The target was a DUF493 domain-containing protein from Flexistipes.

Target sequence: MANRFDELMEFPSIYTFKIIGKNSGTFKKDVQNLKTEDREWEQTEALSKGDNYISFRLTTVIENSDELEYFYRHISKIRDLHFYV

Starting binder sequence: QNKIDKLLRLIFNIVKEYSGNDDDELEDLIDIIIDMMPGDEEFEDDIEILLSAVESAGSAKSLRNALQQLKNNGEASPAMVNLISFLLRILEGR

All complex structures and binding outcomes were computed rather than measured.

Against the starting design, the binder substitution A79I likely tied on predicted binding. Alanine and isoleucine at this helix 5 position both lay against target V85, so the larger side chain found no new partner. The starting sequence remained the working design.

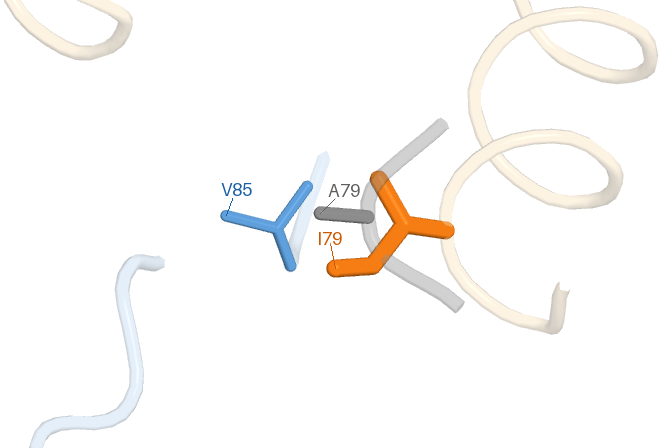
A79I beside target V85, with the old side chain in gray, the new one in orange and the target in blue. The close-ups each come from a single predicted structure, whose polar contacts are dashed; only those that persist from model to model count as bonds in the text.

Together, P78F and N82Q greatly increased the binder's predicted affinity. In helix 5, P78 had contacted only target F5, whereas F78 also reached Y72 and V85. Q82 kept the hydrogen bond to the target Y84 backbone and extended its packing to target F83 and V85. Broader coverage of this nonpolar patch plausibly explained the gain, although neither substitution was tested alone. Both were carried forward.

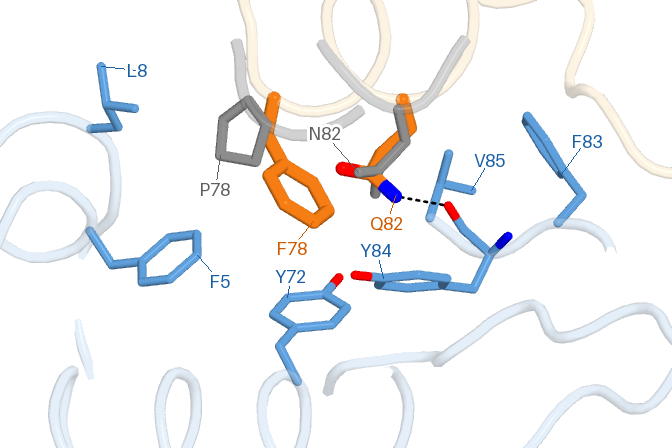
P78F and N82Q with target F5, L8, Y72, F83, Y84 and V85.

E25D, D28E, I33L and D35N, all in helix 2, were predicted to render the binder far less potent than the working design. Binder E25 had contacted target N52 and Y53, D28 had hydrogen-bonded to the target's S48–N52 loop, and I33 had rested on target I20 and F83. The variant could not be placed reliably on the target, so the cause was unresolved, and it was dropped.

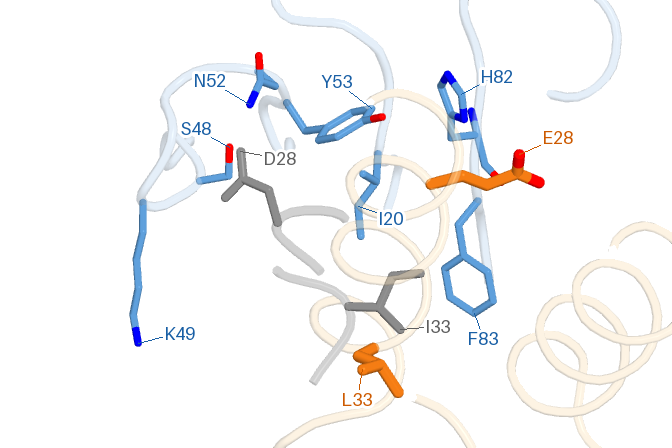
D28E and I33L overlaid on the earlier pose, near target I20, S48, N52, Y53 and F83.

Predicted binding strength for D28E alone seemed level with the working design. The longer glutamate kept the hydrogen bonds to target S48 and N52 and exchanged a bond to the K49 backbone for one to D51. This loop apparently accepted either acid, and D28E by itself did not account for the preceding loss. D28 was retained.

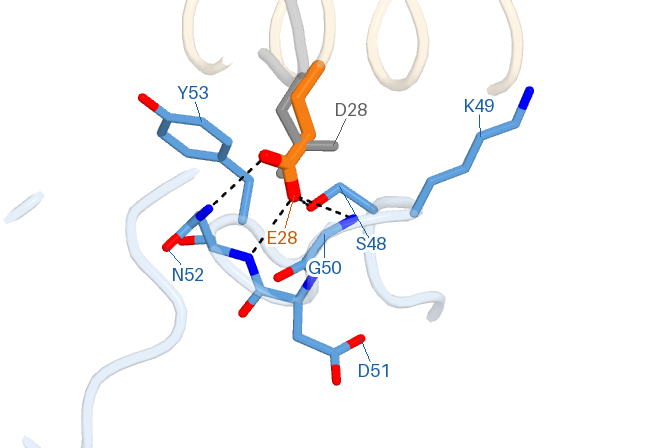
D28E against target residues S48 through Y53.

The variant with L29R and M36L showed much poorer modelled binding and was discarded. R29 still contacted target Y53 and H82, and L36 stayed against target K18 and I20, but binder D28 lost its hydrogen bonds to target S48 and the K49 backbone. A charge at a formerly nonpolar contact, or the branched leucine, may have disturbed the seating of helix 2.

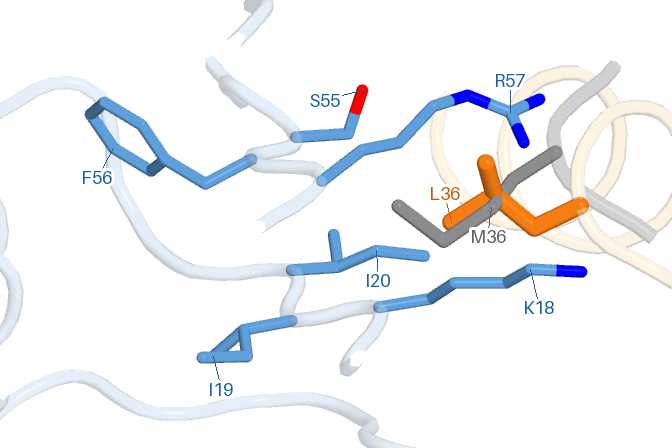
M36L with target K18, I19, I20, S55, F56 and R57.

Against the working design, A76V likely won on predicted binding by a large margin, and it was adopted. This loop residue went from a backbone hydrogen bond with target R4 to only a glancing contact, while binder D35 and M36 gained backbone hydrogen bonds with target R57 and K18, respectively. The local contacts did not explain the gain, which may have reflected a small adjustment across the interface.

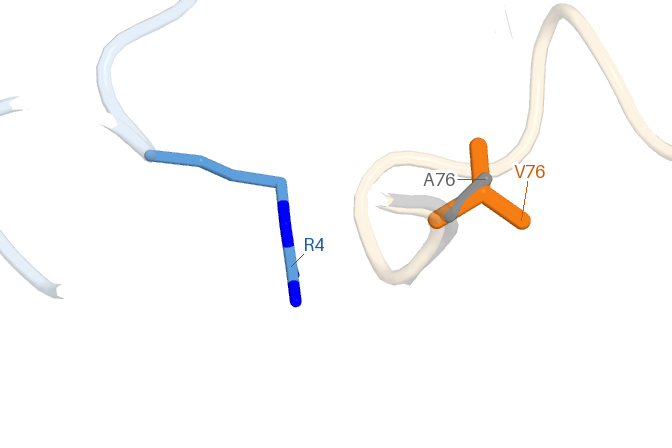
A76V beside target R4.

Within the binder, A79K sharply decreased the expected affinity and was not kept. The lysine pressed against target V85, which alanine had only grazed, but binder F78 lost contact with V85, Q82 lost contact with target F83, and D35 lost its bond to target R57. Because isoleucine had been tolerated here earlier, lysine's charge or length beside the nonpolar patch seemed a likelier cause than added bulk alone.

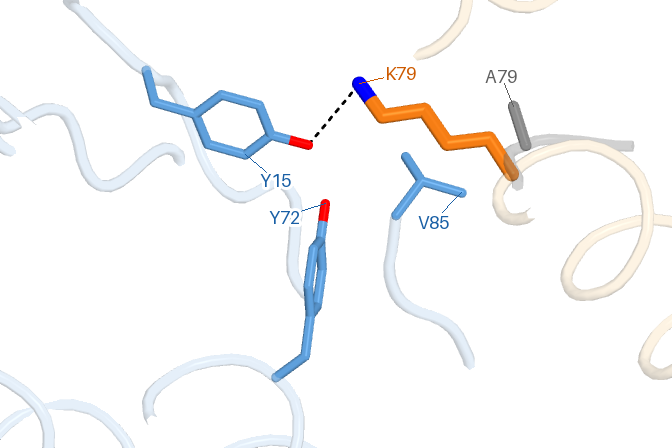
A79K with target Y15, Y72 and V85.

Q82R was predicted to make the binder much less potent than the working design. Arginine reproduced glutamine's contacts with target F83, Y84 and V85, including the backbone hydrogen bond, but the binder shifted on the target and its D35 lost the bond to target R57. The longer, charged side chain perhaps fitted only by displacing the binder. Q82 stayed.

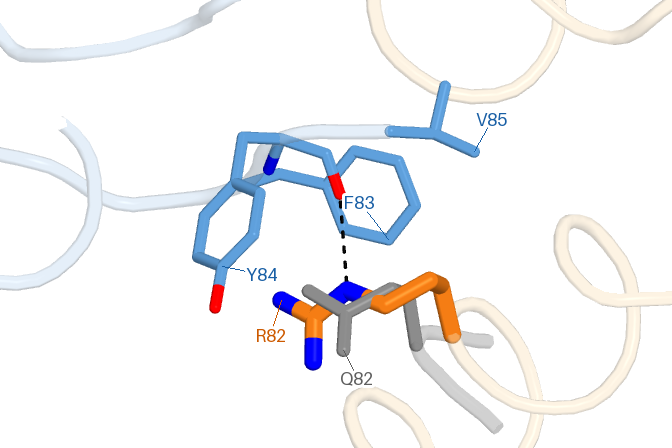
Q82R with target F83, Y84 and V85.

Computed binding strength for the variant combining D28E, I32L, M36E and M37L seemed higher than for the working design. E28 still bonded to the target's S48–N52 loop, L32 added target Y53 to its packing partners, and L37 covered target F83 as methionine had. E36 gave up contact with target I20 but formed a hydrogen bond to S55 and a salt bridge with R57. That charge pairing was a plausible contributor, though no variant isolated it. All four substitutions were carried forward.

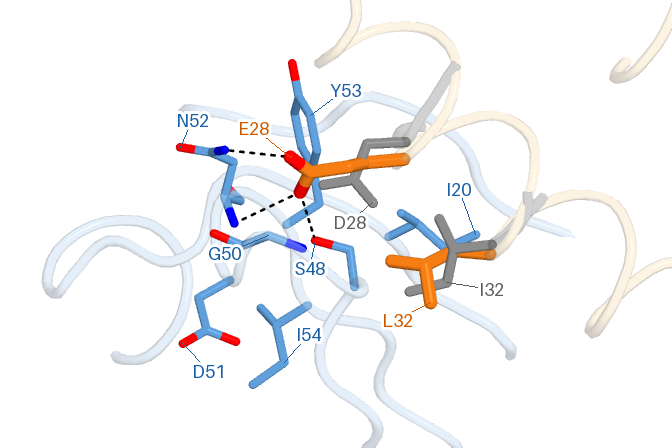
D28E and I32L with target I20, S48, G50, D51, N52, Y53 and I54.

The variant with E25V and G74N showed essentially unchanged predicted binding and was not adopted. V25 leaned on target Y53 where glutamate had touched N52, apparently an even exchange. Binder loop position 74 had no persistent target contact with either residue.

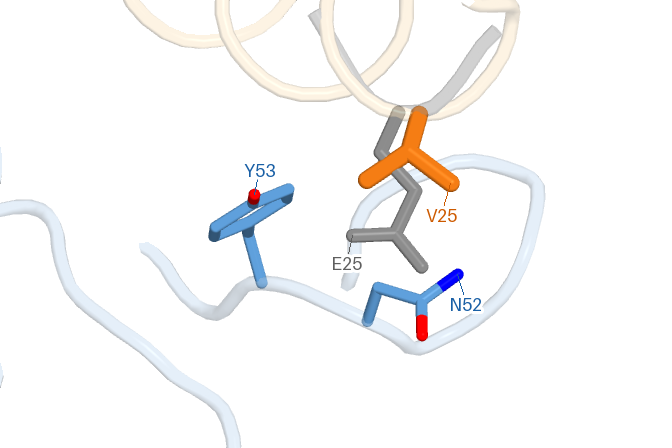
E25V beside target N52 and Y53.

Against the working design, F86L likely tied on modelled binding. Both side chains reached from helix 5 to target F83, suggesting that this nonpolar contact did not require an aromatic ring. Binder E36 lost its hydrogen bond to target S55 without evident cost. F86 was retained.

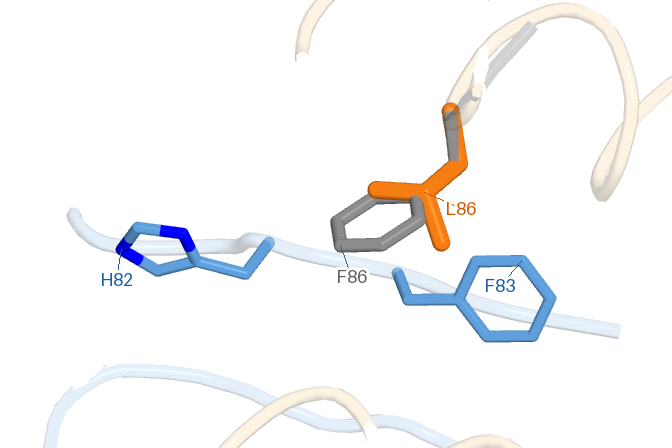
F86L beside target H82 and F83.

L83Y with R89Q did not appreciably alter the binder's predicted affinity. Binder position 83 only brushed target F83 as either leucine or tyrosine. Q89 preserved the hydrogen bond to the target H82 backbone and added one to its side chain. Lost packing elsewhere, including binder F78 on target F5 and binder F86 on target F83, may have offset this. Neither substitution was kept.

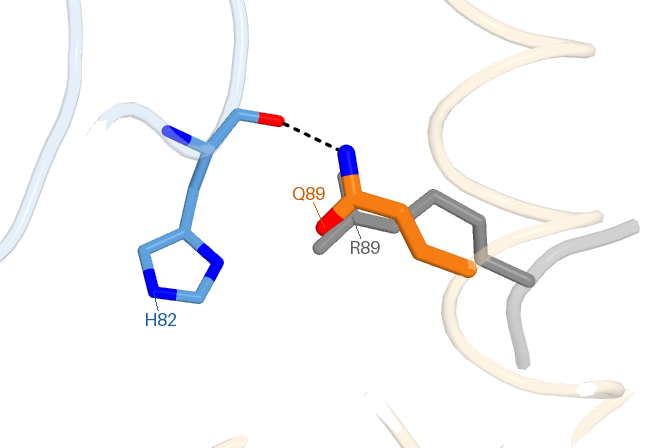
R89Q beside target H82.

E36I with F86L was expected to render the binder far less potent than the working design. No reliable binding arrangement emerged, and the pair was dropped. Since F86L alone had been neutral, E36I was the likelier cause. Isoleucine could not replace glutamate's polar bonds to target S55 and R57. Methionine had served here without them, however, so a poor fit of the β-branched side chain in helix 2 may also have mattered.

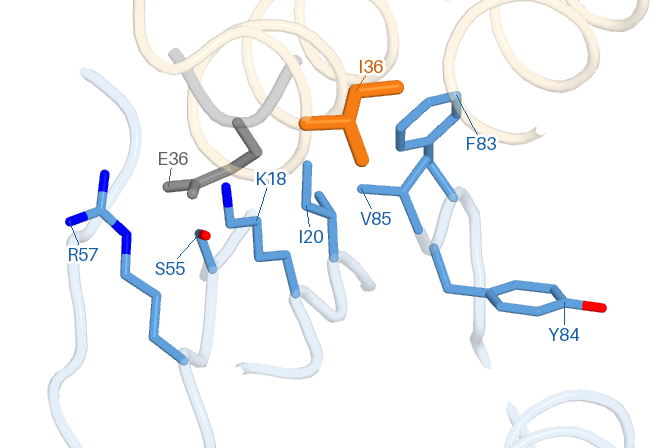
E36I overlaid on the earlier pose, near target K18, I20, S55 and R57.

Predicted binding strength for the variant with L37H and S77Y seemed lower than for the working design. H37 left target F83 and only skimmed K18, while binder I33 lost contact with target I20. Y77, in another binder loop, settled against target R4 and L8, where serine had hardly reached R4. The lost nonpolar packing probably outweighed this addition, and the variant was set aside.

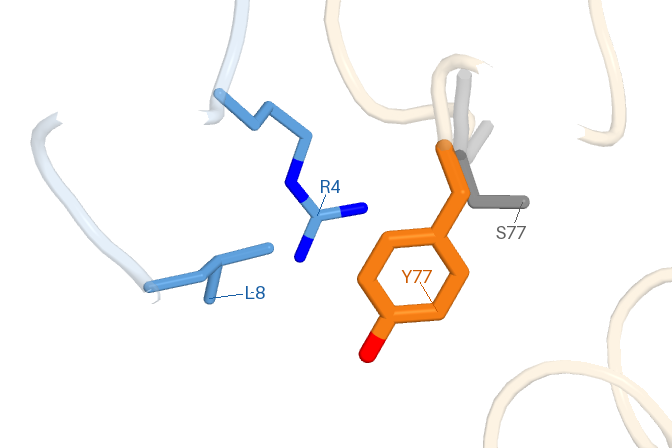
S77Y beside target R4 and L8.

The variant carrying E28Q, D35E, F78Q and R89K showed poorer computed binding and was not kept. Q78 traded packing against target F5, Y72 and V85 for a hydrogen bond to R4. Q28 lost the bond to the target N52 side chain, K89 lost the bond to the target H82 backbone, and position 35 remained peripheral. Binder Q82 also lost its bond to the target Y84 backbone. Any of these losses could have contributed.

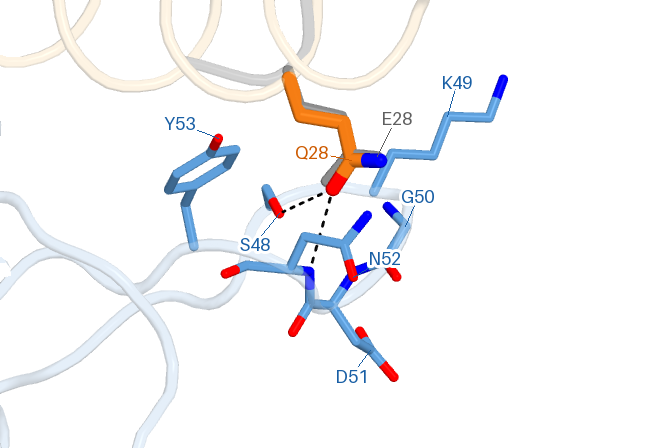
E28Q against target residues S48 through Y53.

Against the working design, the combination of D23S, N65S, N72A and L83V likely tied on predicted binding. The first three positions made no lasting target contact before or after substitution. Binder V83 engaged target F83 more fully than leucine had, while binder E25 slipped off target N52. These changes appeared minor, and the working design stood.

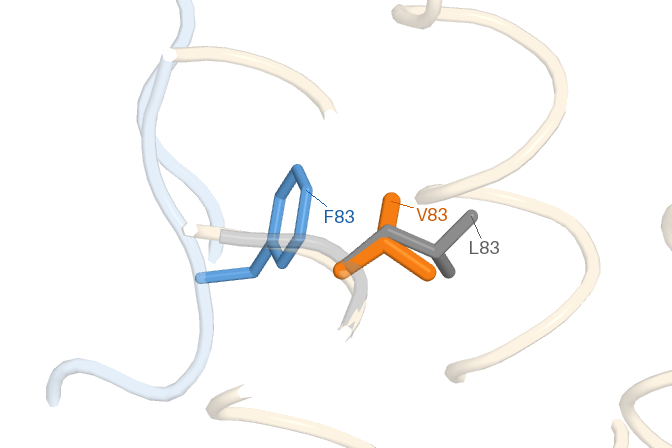
Binder L83V beside target F83.

E25A left the binder's expected affinity about the same and was not adopted. Like valine before it, alanine contacted target Y53 instead of N52, suggesting that the acid at this position was dispensable. Binder F78 lost its contact with target F5 without apparent penalty.

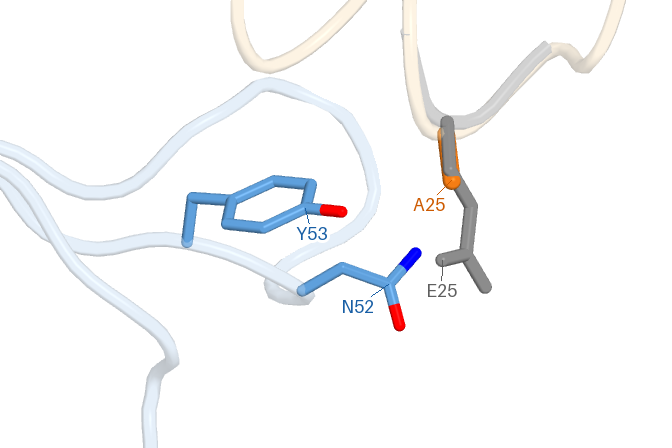
E25A beside target N52 and Y53.

E28R, L32V, G74R and L83R were predicted to leave the binder much less potent than the working design. The variant had no dependable placement on the target and was discarded. R28 may have been unable to replace an acid that accepted hydrogen bonds from the target's S48–N52 loop, and V32 may have been too short to cover target I20 and Y53 as leucine had. The individual effects could not be separated.

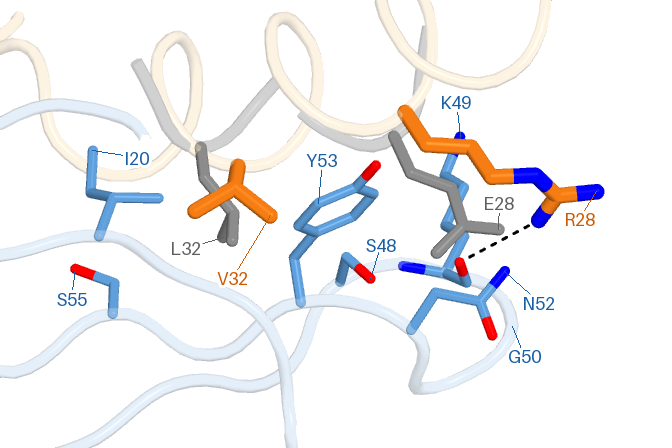
E28R and L32V overlaid on the earlier pose, near target I20, S48, N52, Y53 and S55.

Modelled binding strength for the L83P variant seemed far lower than for the working design. Proline touched target F83 more than leucine had, but binder F78 lost target V85 and binder Q82 lost its hydrogen bond to the target Y84 backbone. Tyrosine and valine had been tolerated here in other variants, so proline, which lacks a backbone NH, probably distorted helix 5. L83 was retained.

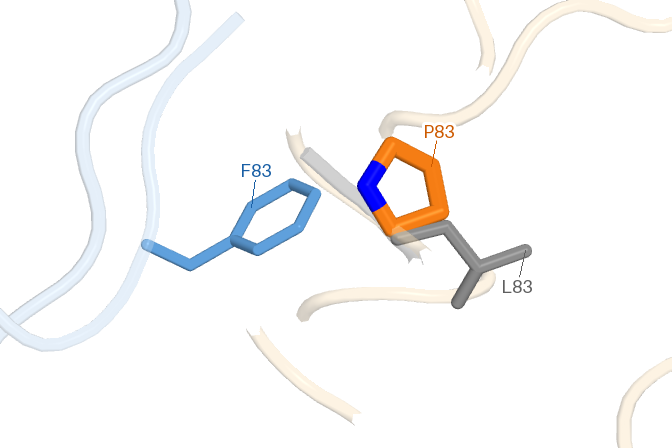
Binder L83P beside target F83.

The best design overall carried D28E, I32L, M36E, M37L, A76V, P78F and N82Q. Its interface was modelled with confidence, and its predicted binding was far stronger than that of the starting design.

Final binder sequence: QNKIDKLLRLIFNIVKEYSGNDDDELEELIDLIIDELPGDEEFEDDIEILLSAVESAGSAKSLRNALQQLKNNGEVSFAMVQLISFLLRILEGR

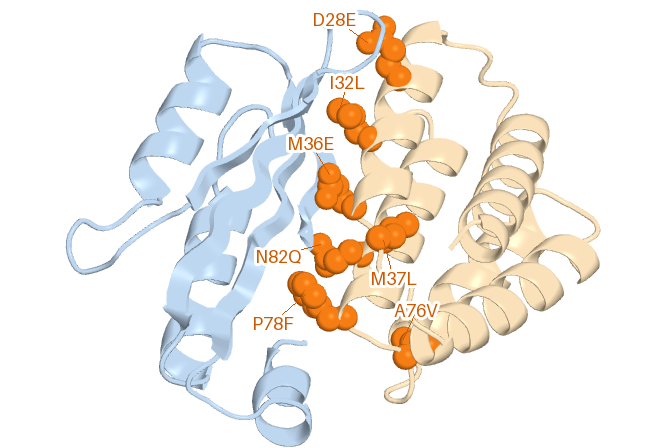
The final complex, with the target in pale blue, the binder in pale orange and side chains that differ from the start as orange spheres.

The predictions favored a binder that engaged this target through helices 2 and 5. On helix 2, they favored either acid at position 28 for the target's S48–N52 loop and glutamate at 36 facing target S55 and R57. Nonpolar residues at 29, 32, 33 and the adjoining loop position 37 covered target I20, Y53, H82 and F83. On helix 5, the preferred pairing was phenylalanine at 78, against target F5, Y72 and V85, with glutamine at 82, bonded to the target Y84 backbone. Binder position 86 accepted phenylalanine or leucine, and either arginine or glutamine at 89 reached the target H82 backbone. Valine was favored at binder loop position 76 for reasons that remained unclear, while position 25 was permissive.

The predictions disfavored lysine at binder position 79, arginine at 82 and proline at 83. Less certainly, because the evidence came from combined substitutions, they also argued against isoleucine at 36, removal of the acid at 28, and polar replacements at the nonpolar positions 29, 37 and 78.